A tryptophan on one of the target's helices sits beside a short, exposed beta strand, and together they frame the site for this 64-residue minibinder. The target is a nucleotidyltransferase family protein from Alphaproteobacteria. Every structure and outcome here comes from a prediction model, and no binding has been tested in the lab.

Target sequence: MSGRAQDQHYRPEFVAALQLFARVSEAMHARGLQRPILVGGAAAELWSNSAVTTGDFDVCTTRQPELEEELQKLGFIRPSGAGAMLKGWVHPQLRLGFEVVAEVPMDGSIAPDRLRLVRPIGETGLFRVICVEDLIADRMGQYASGTAPDRREQARLLLSLHPDADLAYLERRTREESMGDYGVSDITD

Starting binder: MALLQLRGTPNPDKLAEKIDKFLDEVEEGGSKPPFVIFTEEQLRAIEENPSRFDSVFERLNRVR

Here is the predicted structure of the unmutated complex.
Amino acid sequence: MSGRAQDQHYRPEFVAALQLFARVSEAMHARGLQRPILVGGAAAELWSNSAVTTGDFDVCTTRQPELEEELQKLGFIRPSGAGAMLKGWVHPQLRLGFEVVAEVPMDGSIAPDRLRLVRPIGETGLFRVICVEDLIADRMGQYASGTAPDRREQARLLLSLHPDADLAYLERRTREESMGDYGVSDITD
Amino acid sequence: MALLQLRGTPNPDKLAEKIDKFLDEVEEGGSKPPFVIFTEEQLRAIEENPSRFDSVFERLNRVR
Repeated sequence: MSGRAQDQHYRPEFVAALQLFARVSEAMHARGLQRPILVGGAAAELWSNSAVTTGDFDVCTTRQPELEEELQKLGFIRPSGAGAMLKGWVHPQLRLGFEVVAEVPMDGSIAPDRLRLVRPIGETGLFRVICVEDLIADRMGQYASGTAPDRREQARLLLSLHPDADLAYLERRTREESMGDYGVSDITD
Repeated sequence: MALLQLRGTPNPDKLAEKIDKFLDEVEEGGSKPPFVIFTEEQLRAIEENPSRFDSVFERLNRVR
């Protein structure tokens, strides 16, 4: 995980997938619907310049059918047969897929004004993403659960790439997401 | 190819200046980050000041 994060360039397929996502988001917005929110590993890839990579794009929306309709229009396909339990929509050329994982990020713990809006260069559309502080807190919450040991190193990398992060907010959110077990000092060590 | 984060105050003149400086760098052959990131307050400031941002966003829309 260490190494070339500060010299890292985004994977071309990641950029391409988010350009398509911006089109999905803008189509939803043009229909009067809220822009979907990128969370999870894809948000980690965004905030880390692809130093942390994802195979899936986890999104939050209250309008899952409409989001999936727009994905299908752009050539995403849903796996079938033995993969019927899979909930994602895969782009055949990019080999990356989108999955609606919830209606709101982090069980509604994120204030709306903490979300960020992302415009890919070359697109006029925007999508929403959790801020880097909430993403780091999410990583530390997963680390605290004992099921994802690599998440603290991801949190450390993310914070190192964003030295102007709001540390007071990050401290509170990290404690909230880790049941009080961890704070900022446990990321920076 | 790092992301471009428009940090700081939602002051419209400062935001327009930051976008113009970014576009000047791109036009001079500098690095072209694939993503620009806004806060909700910054986007609202842009939408509330269309005359200040019309030409800025016409430039931004031409970036390929």

The binder's second strand pairs with the target's, with binder P34, V36 and F38 making backbone hydrogen bonds to target I121, R119 and L117. Binder F35 sits among target Y10, F14, V15, L18, L46, V118 and P120, while binder L3, Q5 and I37 surround the tryptophan, target W47. All mutations are in the binder, and each trial is built on and compared with the best design so far.

Trial 1 changes F to Y at position 22 and F to Q at position 57, and predicted affinity holds about level. Position 22, in the first helix, only grazes target I121 with either ring. In the third helix, Q57 turns a faint contact with target R119 into a hydrogen bond, but binder L3 loses target Y10. Neither mutation is kept.

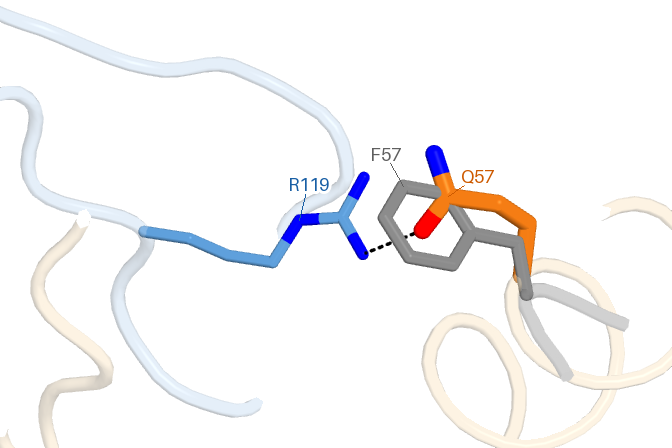
F to Q at position 57 beside target R119, with the old side chain gray, the new one orange and target residues blue. Each close-up shows one of several predicted models, with close polar atoms joined by dashes; some don't hold up in repeat predictions, and the text doesn't count them.

Trial 2 makes F to L at position 22, I to K at position 37 and R to N at position 64. The calculation strongly disfavors the set and cannot place the binder reliably. I37 lies against target W47, R116 and V118, so a lysine would bring positive charge to a greasy spot beside an arginine. That makes it a likely culprit, though the other two mutations are not ruled out.

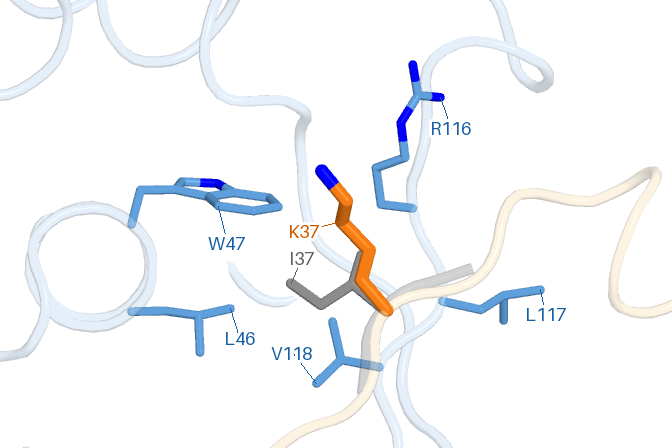
I to K at position 37, with target W47, R116 and V118.

Trial 3 swaps L to M at positions 3 and 60, with little effect on predicted affinity. M3, on the first strand, keeps target W47 but lets go of Y10, and M60, in the third helix, touches target R119 and I121 just as leucine does. Both sites seem to accept another flexible hydrophobic residue, and the starting design stays.

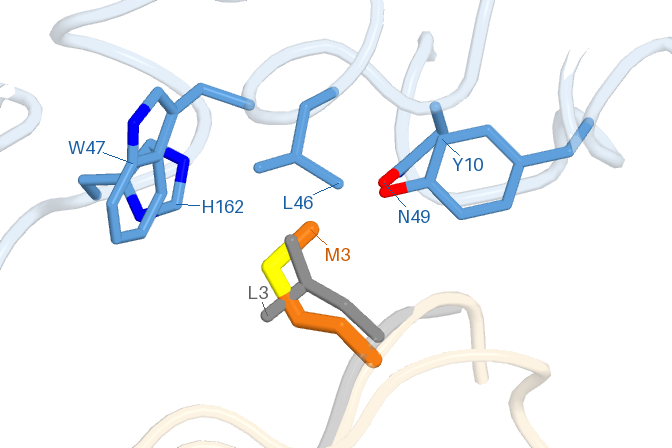
L to M at position 3, near target Y10 and W47.

Trial 4 combines P to G at position 34, I to A at position 37 and N to S at position 61, and predicted affinity rises. G34 gives up the proline's contacts with target Y10 and V15 but retains the backbone bond to I121. A37 touches only target W47, and S61 preserves the hydrogen bond to target R119. Elsewhere, binder Q5 gains a hydrogen bond to target H162, and binder R7 gains a salt bridge to target E133 while nearing the like-charged R116. Smaller side chains may let the binder settle differently, though no single mutation can take the credit. All three carry forward.

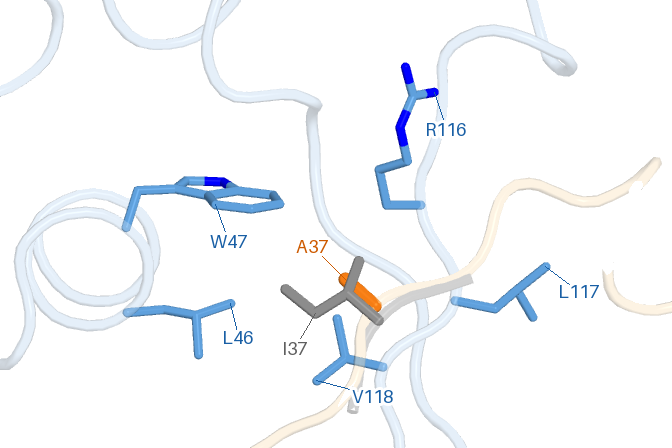
I to A at position 37, with target W47, R116 and V118.

In trial 5, F to D at position 57 is favored by the calculation. A backbone hydrogen bond to target R119 persists, and the ring's contact with that arginine gives way to a salt bridge. Binder L23 also reaches target I121, while binder F35 loses target F14 and binder L60 loses I121. Charge pairing is the likely benefit, which fits the lack of gain with neutral glutamine in trial 1, although that came with a second mutation. D57 joins the best design so far.

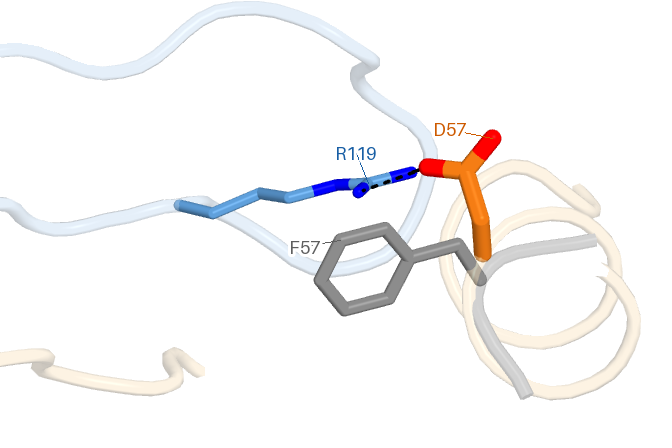
F to D at position 57, next to target R119.

Trial 6 brings V to K at position 26, F to E at position 35 and L to I at position 43. Predicted affinity falls sharply, and no dependable complex emerges. All three original residues make hydrophobic contacts: V26 with target I121, L43 with target L117 and L126, and F35 with its pocket. Burying a carboxylate in that pocket is probably the greatest cost, but it is not tested alone.

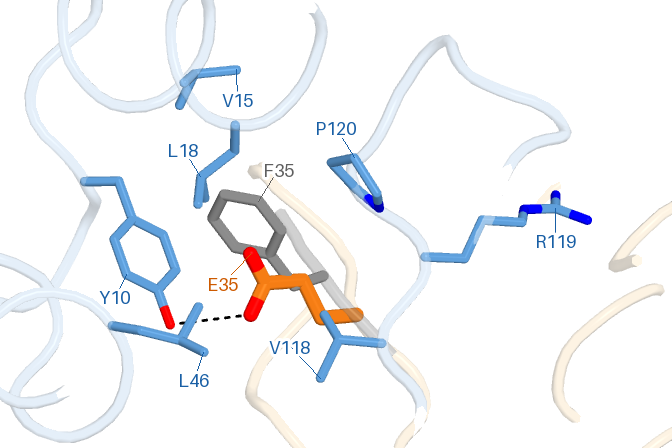
F to E at position 35, among target Y10, V15, L18, L46, V118 and P120.

Trial 7 pairs F to Y at position 35 with L to T at position 60, and the calculation heavily disfavors it. Y35 still meets target Y10, L18, V118 and P120 but loses V15 and L46. T60 keeps a backbone bond to target G122 yet no longer lies against R119. The pocket may have no place for a hydroxyl, or threonine may be too short to cover the arginine, and both could be true.

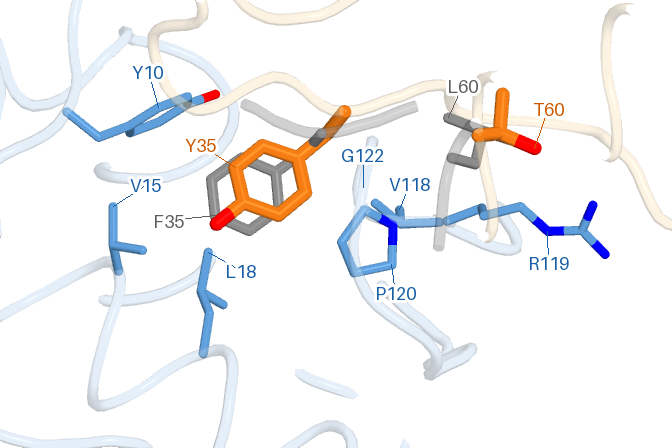
F to Y at position 35 and L to T at position 60, with target Y10, V15, L18, R119 and G122.

Trial 8 introduces K to N at position 32, F to S at position 38 and T to Q at position 39. Predicted affinity drops steeply, leaving the binding mode uncertain. Beforehand, K32 touches target H9, T39 touches target R116, and F38 covers target L126 while pairing with L117. Serine could make the same backbone bond, so losing hydrophobic bulk at the end of the strand is one plausible cause.

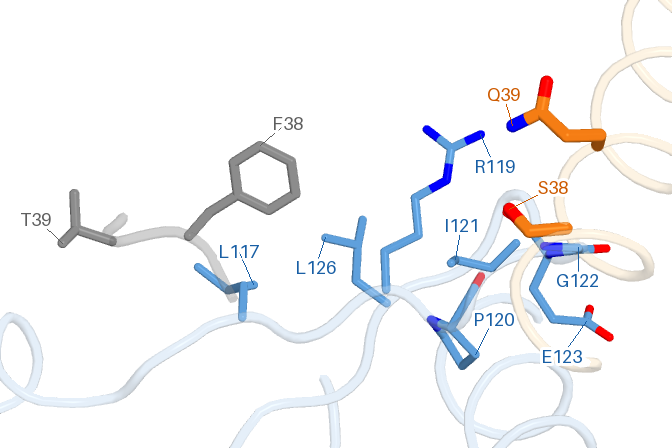
T to Q at position 39 and F to S at position 38, laid onto the earlier design's pose near target L117, R119 and L126.

Trial 9 tries F to I at position 38, and predicted affinity is essentially unchanged. The backbone bond to target L117 survives, and the side chain trades target L126 for L117. Isoleucine is hydrophobic and well suited to strands, so a ring appears optional here. F38 stays.

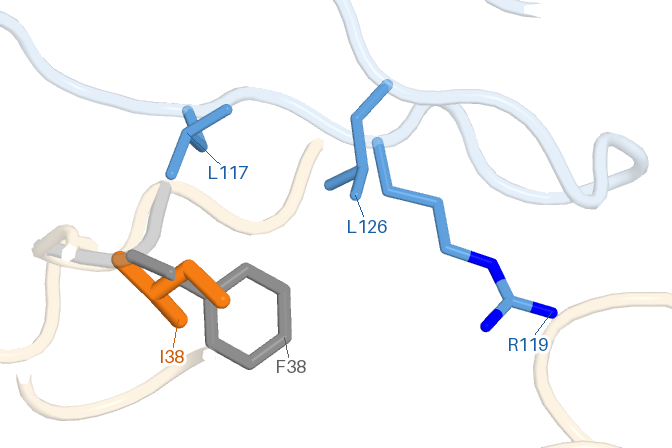
F to I at position 38, with target L117, R119 and L126.

Trial 10 changes R to K at position 7, T to R at position 39 and R to I at position 62. The result is strongly disfavored by the calculation, with no trustworthy placement of the binder. R7 bridges target E133 and D164, which lysine's smaller charged tip may struggle to do. R39 would put a positive charge beside target R116, while the original R62 only brushes target I121 and G122. The first two look more suspect, but their effects cannot be separated.

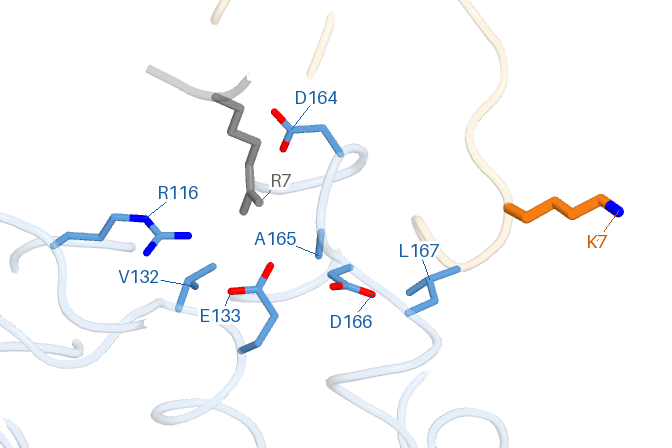
R to K at position 7, laid onto the earlier design's pose near target R116, E133 and D164.

With Q to R at position 5, V to W at position 26 and L to D at position 60, trial 11 sees predicted affinity fall a long way. R5 stays on target W47 and exchanges the bond to H162 for salt bridges with E133 and D164. W26 still touches target I121, and D60 forms a salt bridge with target R119. Meanwhile binder D57 loses its backbone bond to R119, and binder L23 loses I121. The new charges may compete with binder R7 and D57 for the same partners, or the tryptophan may crowd its neighbors.

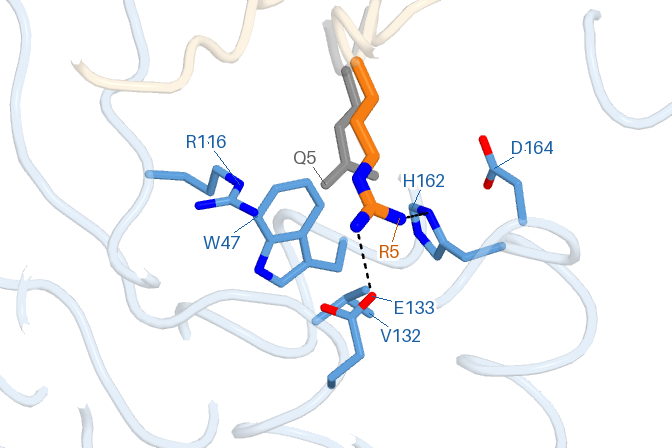
Q to R at position 5, with target W47, E133, H162 and D164.

Trial 12 makes M to S at position 1 and P to G at position 33, and the calculation favors the pair. S1 lightly touches target Q6 and N49, where methionine only skims Q6. G33 loosens the proline's contact with target V15 and comes just within reach of I121, and binder F35 regains target F14. A more flexible loop may let F35 seat better, though these small shifts do not clearly explain the gain. Both mutations are kept.

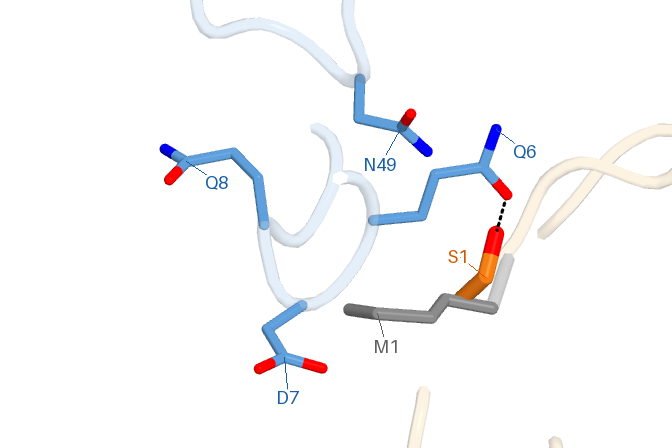
M to S at position 1, near target Q6 and N49.

Trial 13 repeats F to I at position 38 on this updated design, and the calculation has no real preference. The side chain again shifts from target L126 to L117 with the strand pairing intact, so F38 remains.

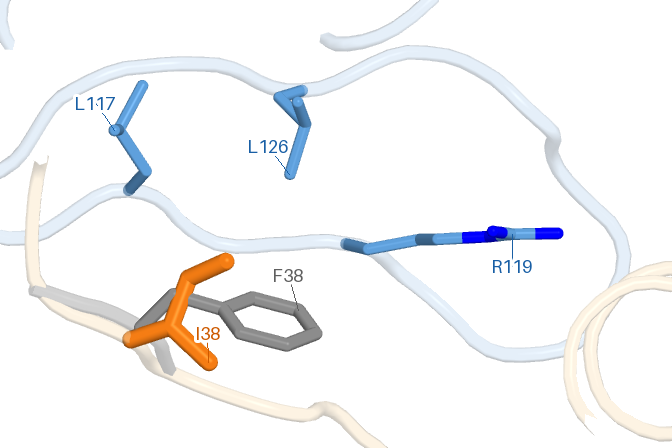
F to I at position 38, beside target L117 and L126.

Trial 14 combines A to N at position 2 with A to I at position 37, leaving predicted affinity about where it was. N2 keeps target Y10 and adds a backbone hydrogen bond to N49. I37 recovers target R116 and V118, while binder Q5 loses its bond to target H162. Gains and losses may cancel, and the result suggests that alanine at 37 is not essential to the gain in trial 4. Neither mutation is adopted.

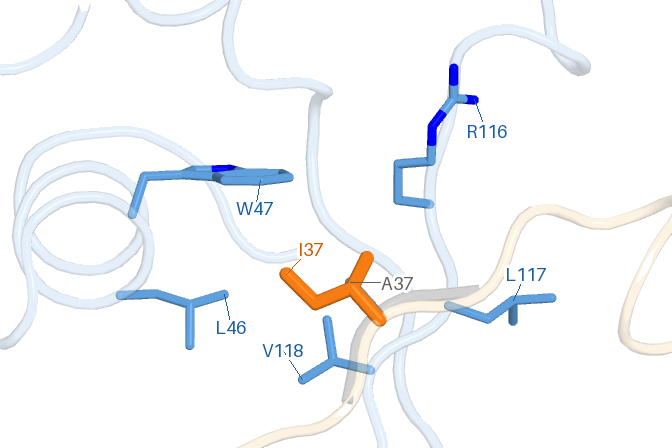
A to I at position 37, with target W47, R116 and V118.

In trial 15, D to K at position 54 makes no appreciable difference to predicted affinity. Neither side chain on this part of the third helix has a lasting target contact, which probably explains why a charge reversal is tolerated. D54 stays.

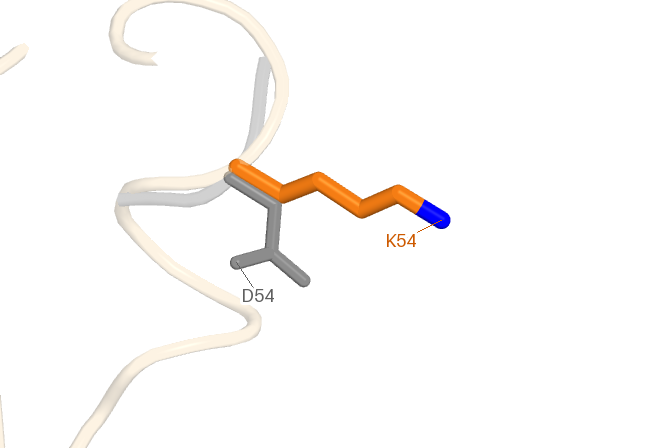
D to K at position 54, with no target residue close enough to draw.

Trial 16 makes Q to W at position 5, V to Q at position 36 and V to H at position 63, and predicted affinity falls substantially. W5 lies against target W47 and R116 but drops the bond to H162. Q36 keeps its backbone pairing with target R119 and adds a hydrogen bond to it, while H63 loses the valine's contact with target I121. Binder L23, A37 and F38 also lose target I121, W47 and L126, respectively, so the new contacts seem to come at the expense of hydrophobic fit.

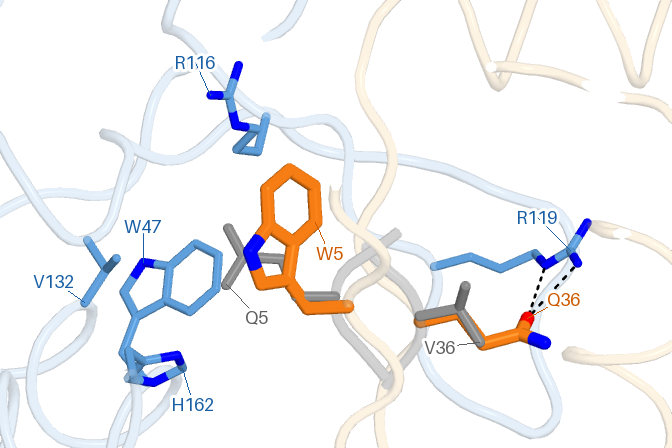
Q to W at position 5 and V to Q at position 36, with target W47, R116, R119 and H162.

Trial 17 tests A to N at position 2 alone, and predicted affinity stays much the same. The contact with target Y10 remains and the backbone bond to N49 reappears, apparently worth little at this exposed edge. It is not kept, and its neutrality suggests that I37 in trial 14 is roughly neutral too.

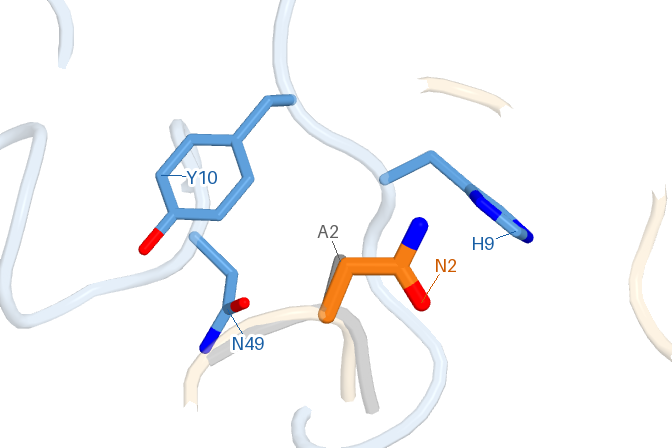
A to N at position 2, near target H9, Y10 and N49.

The best design overall is the one from trial 12, carrying S1, G33, G34, A37, D57 and S61. The calculation strongly favors it over the start and models its interface with confidence.

Final binder: SALLQLRGTPNPDKLAEKIDKFLDEVEEGGSKGGFVAFTEEQLRAIEENPSRFDSVDERLSRVR

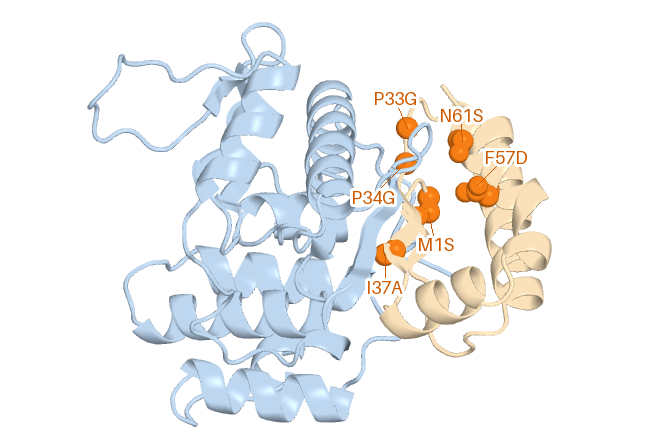
The final complex, with the target pale blue, the binder pale orange and side chains that differ from the start as orange spheres.

For this target, the predictions favor a binder strand paired with target L117, R119 and I121, with phenylalanine at binder position 35 filling the hydrophobic pocket. Position 37 takes alanine or isoleucine against target W47, and position 38 takes phenylalanine or isoleucine. The clearest single gain is aspartate at 57 facing target R119, a residue also met by binder S61 and L60. The favored design keeps binder R7 between target E133 and D164, binder Q5 by target W47 and H162, and hydrophobic residues at 22, 23, 26 and 63 around target I121. Glycines at 33 and 34 belong to favored combinations, while positions 2 and 54 show some freedom.

The predictions argue against polar or charged replacements along binder positions 35 to 38, short polar residues at 60, bulky ones at 5, and added positive charge near target R116. These warnings all come from combined mutations, so they are less certain for any one position. Extra salt bridges or hydrogen bonds do not reliably raise predicted affinity, especially when existing contacts are lost along the way.